# Substitutions in an antibody Fv against S-adenosylmethionine decarboxylase proenzyme

A lone tyrosine marked the site on the target, S-adenosylmethionine decarboxylase proenzyme, where it shared a largely helical surface with glutamates and small hydrophobic residues. Every structure and binding outcome here was computed rather than measured.

Target sequence: MEYSTFGRHVAVDTWGVEFELLNDAQFLEAQLVEAAEACGATVMSVQSKQFEPQGATVLVLLSESHLSIHTYPERGFAAIDCYTCGETVDPQLAIDYLVSVLKPKKTYAKKLIRGLGELQVESPKCKLAELV

Starting Fv: VH: QVQLVQSGAEMKKPGASVKVSCKASGYNFILSTIHWVRQAPGQGLEWMGWIIIIIDVINYAQKFQDWVTMTRDTSINTAYMELRLRSDDTAVYYCARKEYISRHNLLLDWGQGTLVTVSS VL: DIQMTQSPSFLSASVGDRVTITCRASQGIGNKLAWYQQKPGKAPKLLIYAASNLQRGVPSRFGGSGSGTEFTLTISSLQPEDFATYYCQQLLHRPHTFGPGTKVEIK

Modelled complex:
């Protein structure tokens, strides 16, 4: 078996999210860890920061790479990204979990295929490409 | 106060099905994952799998993959575990809630257990 | 699957004894290990999480240590209420397997 550099990287913008959810770093930390487990990733470590006067950042280190969120509660906005190496962990399940929890009014997403040469955006028929 | 209250004991024959319920209270059931664990008489604990309530995603231990079904009903805050019984499935079946404390997942809250007895 | 073993499977001890129970994982699990106490007819009770952290409300005579593949649960001075079966569980990879248990009986 040969090591692969293959990975999937999903970036998602969520709009219209409740202020209270986005301004709670401890809540977001718990939910990102749950999202990682939902997609079958292994959580290695977590860092989180509650900002003043509002906003939060959570970074989850995975054996398979990472999951993160950065929030702007005053705008109802969160930027989420999940990068996983290999073929066994699909970052889409982590994204699906977080979207279900945050209940945004709008989402915009792109998926990058990494490690195979020039960066490729996944086909328009992919569910991620249709999250607009 | 978090509580998980399970359905009562069952006596069944091999080949019958049993559906054990686990009713949750005292916390937000939607944002939880429920684990199922069984214990045969005089034996140790055996992890059967979990259900992630909000997205209805189930992960079974491979041993149970083909004959156990985990479901939930969010309108009544209840998780279910159904299995098609064989003669060696006599056990106490527990539900447990995964809780996130100090950056670690752990099984803090357990149901009281449901004894399922399989006899011919 | 990560296999978990415990030793001893059974021990007899007297009130006041120091008791040590060992748990071994078939591969490294970092500190993703919990210890439970179970009394007959009762659900398991969490004692230790993350290998060494004492759960709230658990007496300080209980302690946990170890990382990687080898872990211990120690009871520094055994009390009458401590006669029970003790299980470890790894929480790194699914299935989240339990050890086979260690029964502690009165001598």
């Amino acid at each position: 078996m040969e090591y692969s550099t293959f990975g999937r990287h999903v970036a998602v913008d969520t709009w219209g999210v409740e202020f209270e959810l986005l301004n709670d770093a401890q809540f977001l930390e718990a939910q990102l860890v749950e999202a990682a487990e939902a997609c079958g990733a292994t959580v290695m470590s977590v860092q989180s920061k509650q900002f003043e006067p509002q906003g939060a950042t959570v970074l989850v280190l995975l054996s398979e790479s990472h999951l993160s969120i950065h929030t702007y509660p005053e705008r109802g906005f969160a930027a989420i990204d999940c990068y996983t190496c290999g073929e066994t962990v699909d970052p889409q399940l982590a994204i699906d979990y977080l979207v279900s929890v945050l209940k945004p009014k709008k989402t915009y997403a792109k998926k990058l295929i990494r490690g195979l040469g020039e960066l490729q955006v996944e086909s328009p028929k992919c569910k991620l490409a249709e999250l607009v | 106060q978090v509580q998980l209250v399970q359905s009562g004991a069952e006596m069944k024959k091999p080949g019958a099905s049993v559906k054990v319920s686990c009713k949750a209270s005292g916390y937000n059931f939607i944002l939880s994952t429920i684990h199922w664990v069984r214990q045969a008489p005089g034996q140790g604990l055996e992890w059967m799998g979990w259900i992630i309530i909000i997205i209805d995603v189930i992960n079974y231990a491979q041993k149970f993959q083909d004959w156990v079904t985990m479901t939930r009903d969010t309108s009544i805050n209840t998780a279910y575990m159904e299995l098609r019984l064989r003669s060696d499935d006599t056990a106490v079946y527990y539900c447990a809630r995964k809780e996130y404390i100090s950056r670690h997942n752990l099984l803090l809250d357990w149901g009281q257990g449901t004894l399922v007895t399989v006899s011919s | 699957d990560i296999q978990m073993t415990q030793s001893p499977s059974f021990l007899s001890a007297s009130v006041g004894d120091r008791v040590t129970i060992t748990c071994r994982a078939s591969q490294g699990i970092g500190n993703k290990l919990a210890w439970y106490q179970q009394k007959p007819g009762k659900a398991p009770k969490l004692l230790i999480y993350a290998a060494s952290n004492l759960q709230r409300g658990v007496p300080s005579r209980f302690g946990g240590s170890g990382s990687g593949t080898e872990f211990t649960l120690t009871i520094s001075s055994l009390q009458p209420e401590d006669f029970a079966t003790y299980y470890c569980q790894q929480l790194l990879h699914r299935p989240h397997t339990f050890g086979p248990g260690t029964k502690v009986e009165i001598k």

Binder residues carry H: for the heavy chain or L: for the light chain, and target residues have no prefix. Numbering is sequential along each chain. The parent means the best design at the time.

1. H:Asn105Thr, L:Gly30Leu and L:Leu92Phe changed, respectively, a hydrogen-bond partner of Glu37, a glycine without lasting contacts and a leucine resting on Thr42. The predicted verdict was beneficial, and the variant became the parent. H:Thr105 only grazed Val33 and Glu37, but L:Leu30 reached Met44, L:Phe92 covered Thr42 and Met44, and L:Lys32 gained a hydrogen bond to the Val43 backbone. Covering the hydrophobic methionine plausibly outweighed the lost bond.

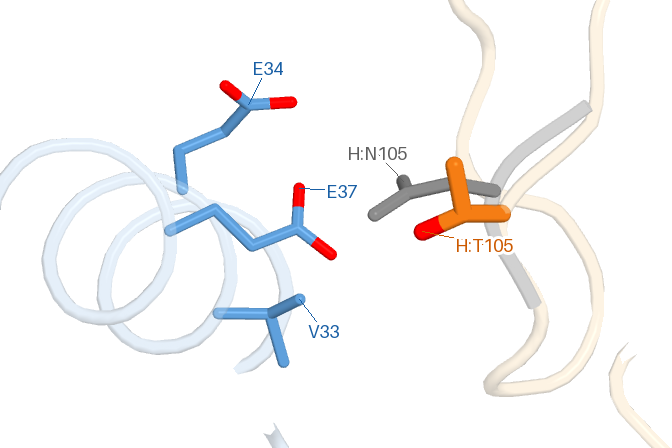
H:Asn105Thr is shown near Val33, Glu34 and Glu37, with the old side chain gray, the new one orange and target residues blue. The close-ups each come from a single predicted structure, whose polar contacts are dashed; a bond that most other predictions lack is treated as absent in the text.

2. H:Thr33Gln altered a hydrogen-bond partner of Glu34, while H:Tyr100Arg replaced a CDR-H3 tyrosine that hydrogen-bonded to Glu29 and lay across Glu29, Ala30 and Val33. The pair was predicted to make a far looser binder, so the parent stayed. H:Gln33 kept its bond, and H:Arg100 traded Glu29 for salt bridges to Glu34 and Glu37. Extra charge pairing apparently could not offset losing the ring, lengthening H:33, or both.

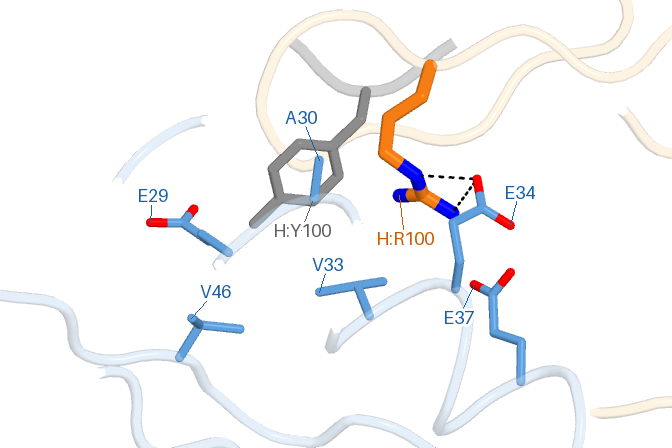
H:Tyr100Arg is shown with Glu29, Ala30, Val33, Glu34 and Glu37.

3. H:Tyr100Leu, H:Arg103Ser and L:Lys32Val replaced that same tyrosine, an arginine linked to Glu29 and Ser48, and the lysine bonded to the Val43 backbone. Predicted binding worsened greatly, and the variant was dropped. It could not be placed reliably on the target, perhaps because both partners of Glu29 and a backbone anchor went at once.

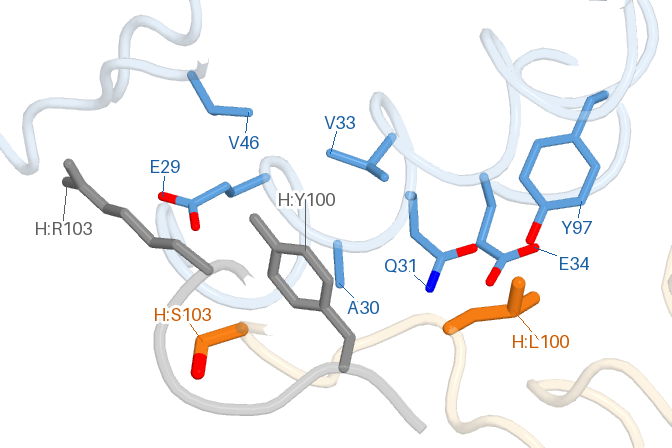
H:Tyr100Leu and H:Arg103Ser are overlaid on the parent's pose near Glu29, Ala30, Val33 and Val46.

4. H:Val57Leu changed a CDR-H2 residue with no stable contact, and H:Arg103Lys replaced the arginine engaging Glu29 and Ser48. The computed verdict was beneficial, and both were kept. H:Leu57 reached Ala38, H:Leu31 settled against Val101, and H:Lys103 retained the Glu29 salt bridge without the Ser48 bond. Positive charge seemed sufficient at H:103, while leucine probably extended the hydrophobic contact.

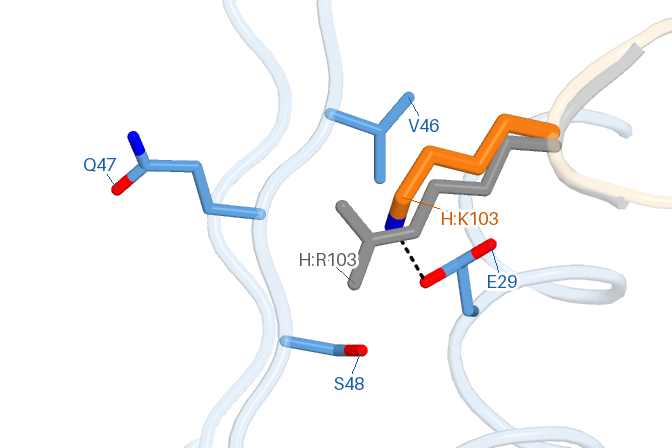
H:Arg103Lys is shown with Glu29, Val46, Gln47 and Ser48.

5. H:Leu31Ala and H:Ile55Val shortened side chains touching Val101 and Tyr97, respectively. Alongside them, H:Lys98Tyr replaced a salt-bridge partner of Glu34 and Glu37, and H:Tyr100Phe removed the hydroxyl bonded to Glu29. The variant was expected to bind far more loosely and was set aside. Its placement was uncertain, although removing a positive charge beside two carboxylates was one plausible cost among several.

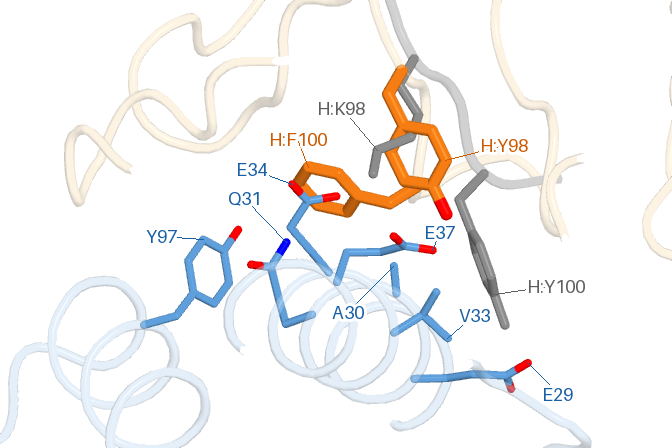
H:Tyr100Phe and H:Lys98Tyr are shown with Glu29, Val33, Glu34 and Glu37.

6. H:Ile101Ser changed a residue with no lasting target contact, and L:Lys32Asn shortened the partner of the Val43 backbone. Modelled binding worsened sharply, leaving the parent in place. Neither new residue held a contact, and H:Tyr100 no longer rested against Glu29. Asparagine was probably too short to reach Val43, though H:Ile101 may also have supported its own loop.

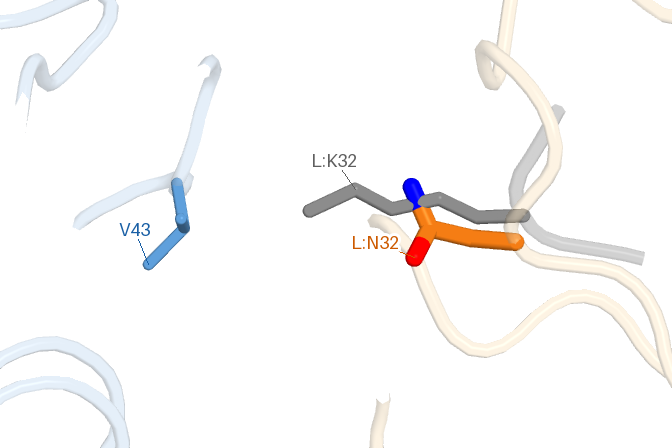
L:Lys32Asn is shown with Val43.

7. H:His104Val, L:His93Asp and L:His96Tyr replaced three histidines, of which only L:His93 consistently touched the target, through a hydrogen bond to Thr42. The prediction was beneficial, making this the parent. H:Val104 stayed out of contact, L:Asp93 kept the Thr42 bond, and L:Tyr96 lay against Glu37 and hydrogen-bonded to it. H:Trp50 also gained a bond to Glu37, suggesting that this carboxylate suited a pair of aromatic donors.

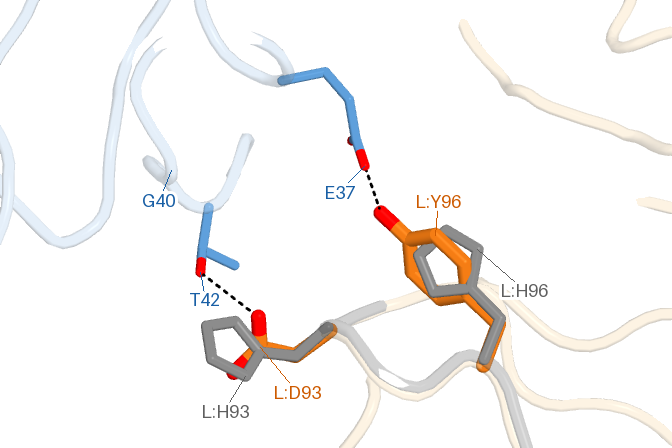
L:His93Asp and L:His96Tyr are shown with Glu37, Gly40 and Thr42.

8. H:Lys98Ser replaced the lysine then salt-bridged to Glu34, while H:Ser102Asp and H:Leu108Ala changed residues without steady contacts. Together they made a far looser predicted binder and were discarded. H:Ser98 scarcely reached Glu34, the other two remained out of contact, and L:Arg94 lost a hydrogen bond to the Glu37 backbone. Removing a positive charge and adding a negative one probably suited this acidic helix poorly.

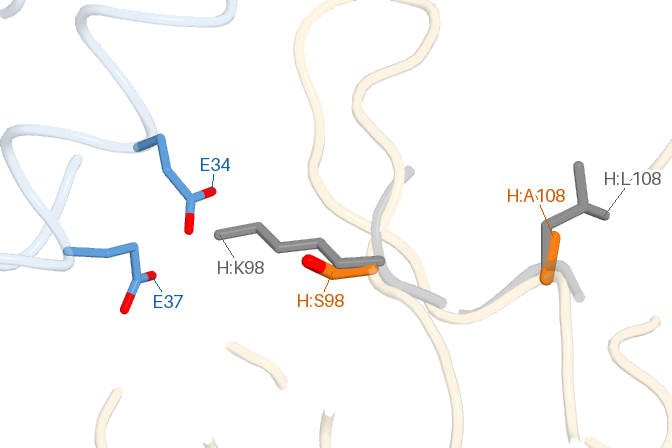
H:Lys98Ser and H:Leu108Ala are shown with Glu34 and Glu37.

9. H:Thr33Tyr, H:Leu57Phe and L:Tyr96Phe altered partners of Glu34, Ala38 and Glu37, respectively. Computed binding worsened greatly, and the parent stood. The Fv adopted a different pose, with H:Tyr33 brushing Phe27 and Gln31, H:Phe57 against Glu18, Glu20 and Leu21, and L:Phe96 disengaged. Two bulky rings may have crowded the original fit just as a hydroxyl securing it disappeared.

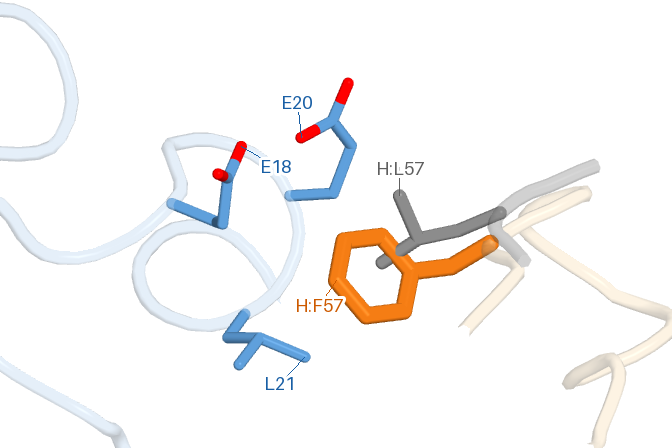
H:Leu57Phe is shown near Glu18, Glu20 and Leu21, with the parent overlaid on the variant's pose.

10. H:Lys98Ser, H:Ile101Lys, H:Thr105Phe and L:Leu30Met changed, in order, the charged partner of Glu34, a noncontacting residue, a threonine skimming Val33 and the leucine on Met44. The predicted verdict was strongly detrimental, and none was retained. No dependable pose emerged, so contacts could not explain the result, though it echoed the earlier losses of H:Lys98.

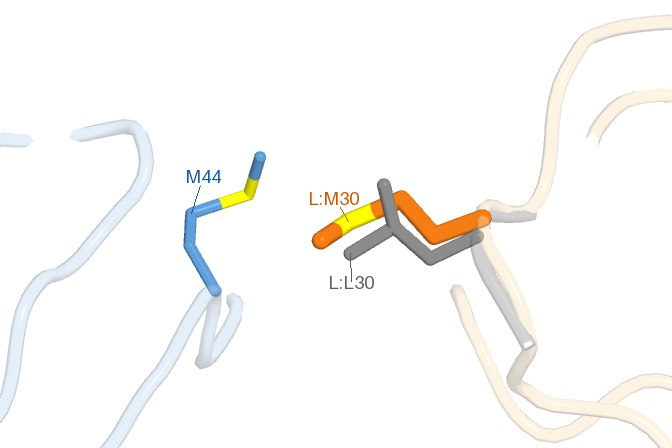
L:Leu30Met is overlaid on the parent's pose beside Met44.

11. H:Ile52Asn replaced a side chain against Glu34, Ala38 and Tyr97, H:Ile54Tyr one against Tyr97, Ser100 and Val101, and L:Asp93Gln a hydrogen-bond partner of Thr42. The variant was modelled as a far looser binder and was dropped. H:Asn52 hydrogen-bonded to Glu34 but left Ala38, while H:Tyr54 bonded to the Ser100 backbone but left Tyr97. L:Gln93 hardly met Thr42, H:Trp50 lost Glu37, and H:Leu31 lost Val101. New hydrogen bonds apparently did not repay the disturbed fit.

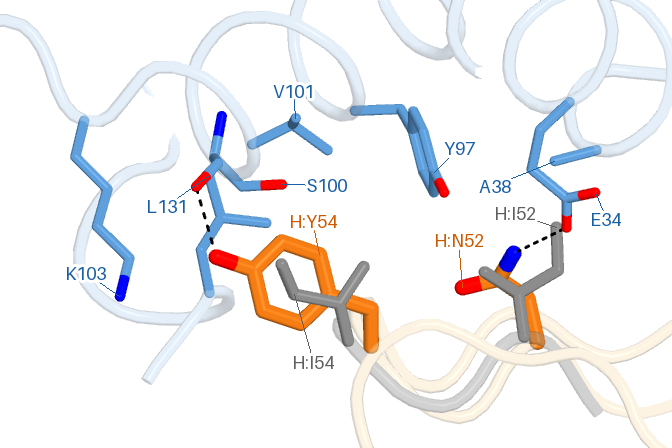
H:Ile54Tyr and H:Ile52Asn are shown with Glu34, Ala38, Tyr97, Ser100 and Val101.

12. H:Thr33Asp replaced the threonine bonded to Glu34, and L:Leu30Val shortened the leucine on Met44. Predicted binding worsened by a wide margin, so the parent remained. The pose shifted, H:Asp33 sat close to Glu34, L:Val30 only brushed Met44, and H:Trp50 lost its Glu37 bond. Repulsion between carboxylates likely compounded the thinner packing.

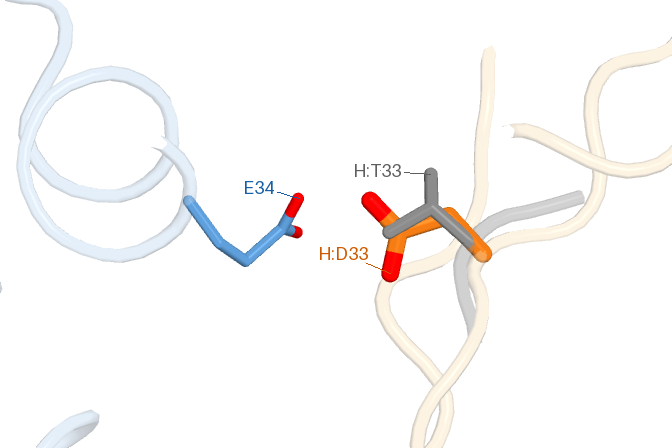
H:Thr33Asp is shown with Glu34.

13. H:Ser32Gly, H:Glu99Val and H:Ser102Asn changed residues lacking stable contacts, while H:Thr105Asn restored the starting residue at a position grazing Val33. The computed verdict was beneficial, and all four were carried forward. No new contacts explained the gain, and H:Asn105 did not recover its Glu37 bond. Removing a negative charge near an acidic surface, or altering loop shape, might have helped.

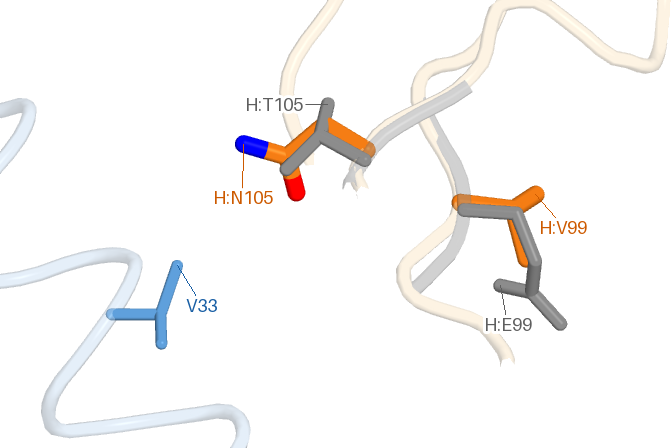
H:Thr105Asn and H:Glu99Val are shown with Val33.

14. H:Ile54Val trimmed the residue spanning Tyr97, Ser100 and Val101, and L:Asp93His restored histidine at a position bonded to Thr42. The variant was predicted to be neither appreciably tighter nor looser, and the parent was kept. H:Val54 held only Tyr97, and L:His93 preserved the hydrogen bond. Those retained contacts seemed to matter more than the packing given up.

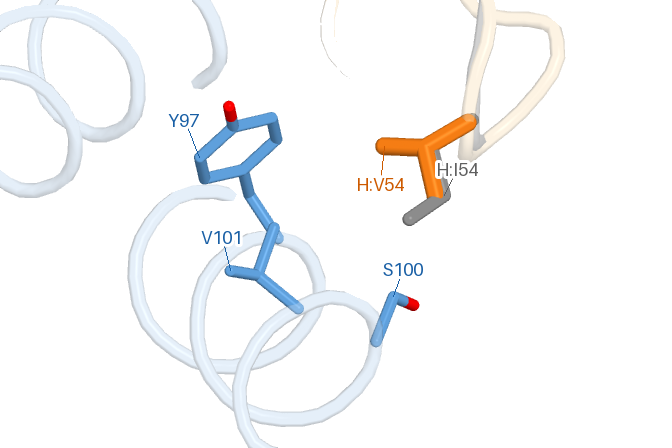
H:Ile54Val is shown with Tyr97, Ser100 and Val101.

Variant 13 was the best design, combining the substitutions from variants 1, 4, 7 and 13, with H:105 back at asparagine. Its interface was confidently modelled, and its predicted binding was far better than that of the starting Fv.

Final Fv: VH: QVQLVQSGAEMKKPGASVKVSCKASGYNFILGTIHWVRQAPGQGLEWMGWIIIIIDLINYAQKFQDWVTMTRDTSINTAYMELRLRSDDTAVYYCARKVYINKVNLLLDWGQGTLVTVSS VL: DIQMTQSPSFLSASVGDRVTITCRASQGILNKLAWYQQKPGKAPKLLIYAASNLQRGVPSRFGGSGSGTEFTLTISSLQPEDFATYYCQQLFDRPYTFGPGTKVEIK

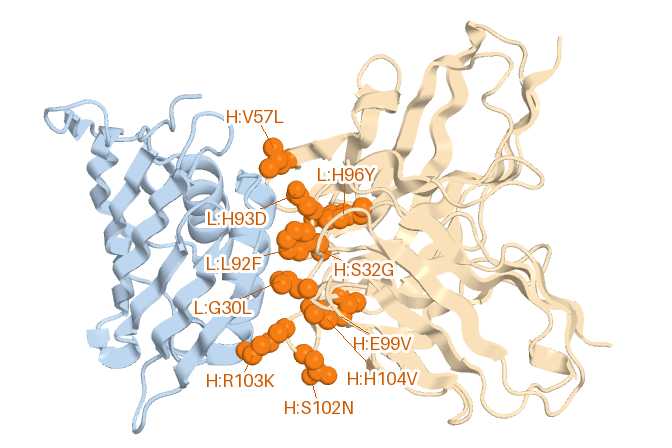
The final complex is shown with the target pale blue, the binder pale orange and side chains that differ from the start as orange spheres.

The predictions favored meeting the target's acidic helix with positive charges and hydrogen-bond donors. Glu29 paired with H:Tyr100 and a basic H:103, Glu34 with H:Lys98 and the small, neutral H:Thr33, and Glu37 with H:Trp50 and L:Tyr96. Aliphatic side chains at H:31, H:52, H:54, H:55 and H:57 covered Ala38, Tyr97 and Val101. In the light chain, the favored arrangement put hydrophobic L:Leu30 and L:Phe92 on Met44, a hydrogen-bonding L:93 on Thr42, and the long donors L:Lys32 and L:Arg94 on the target backbone.

The predictions disfavored variants with bulk or negative charge at H:33, polar replacements at H:52 and H:54, or the loss of H:Lys98, H:Tyr100 or L:Lys32. Because every variant combined substitutions, each preference for a single position remained an inference.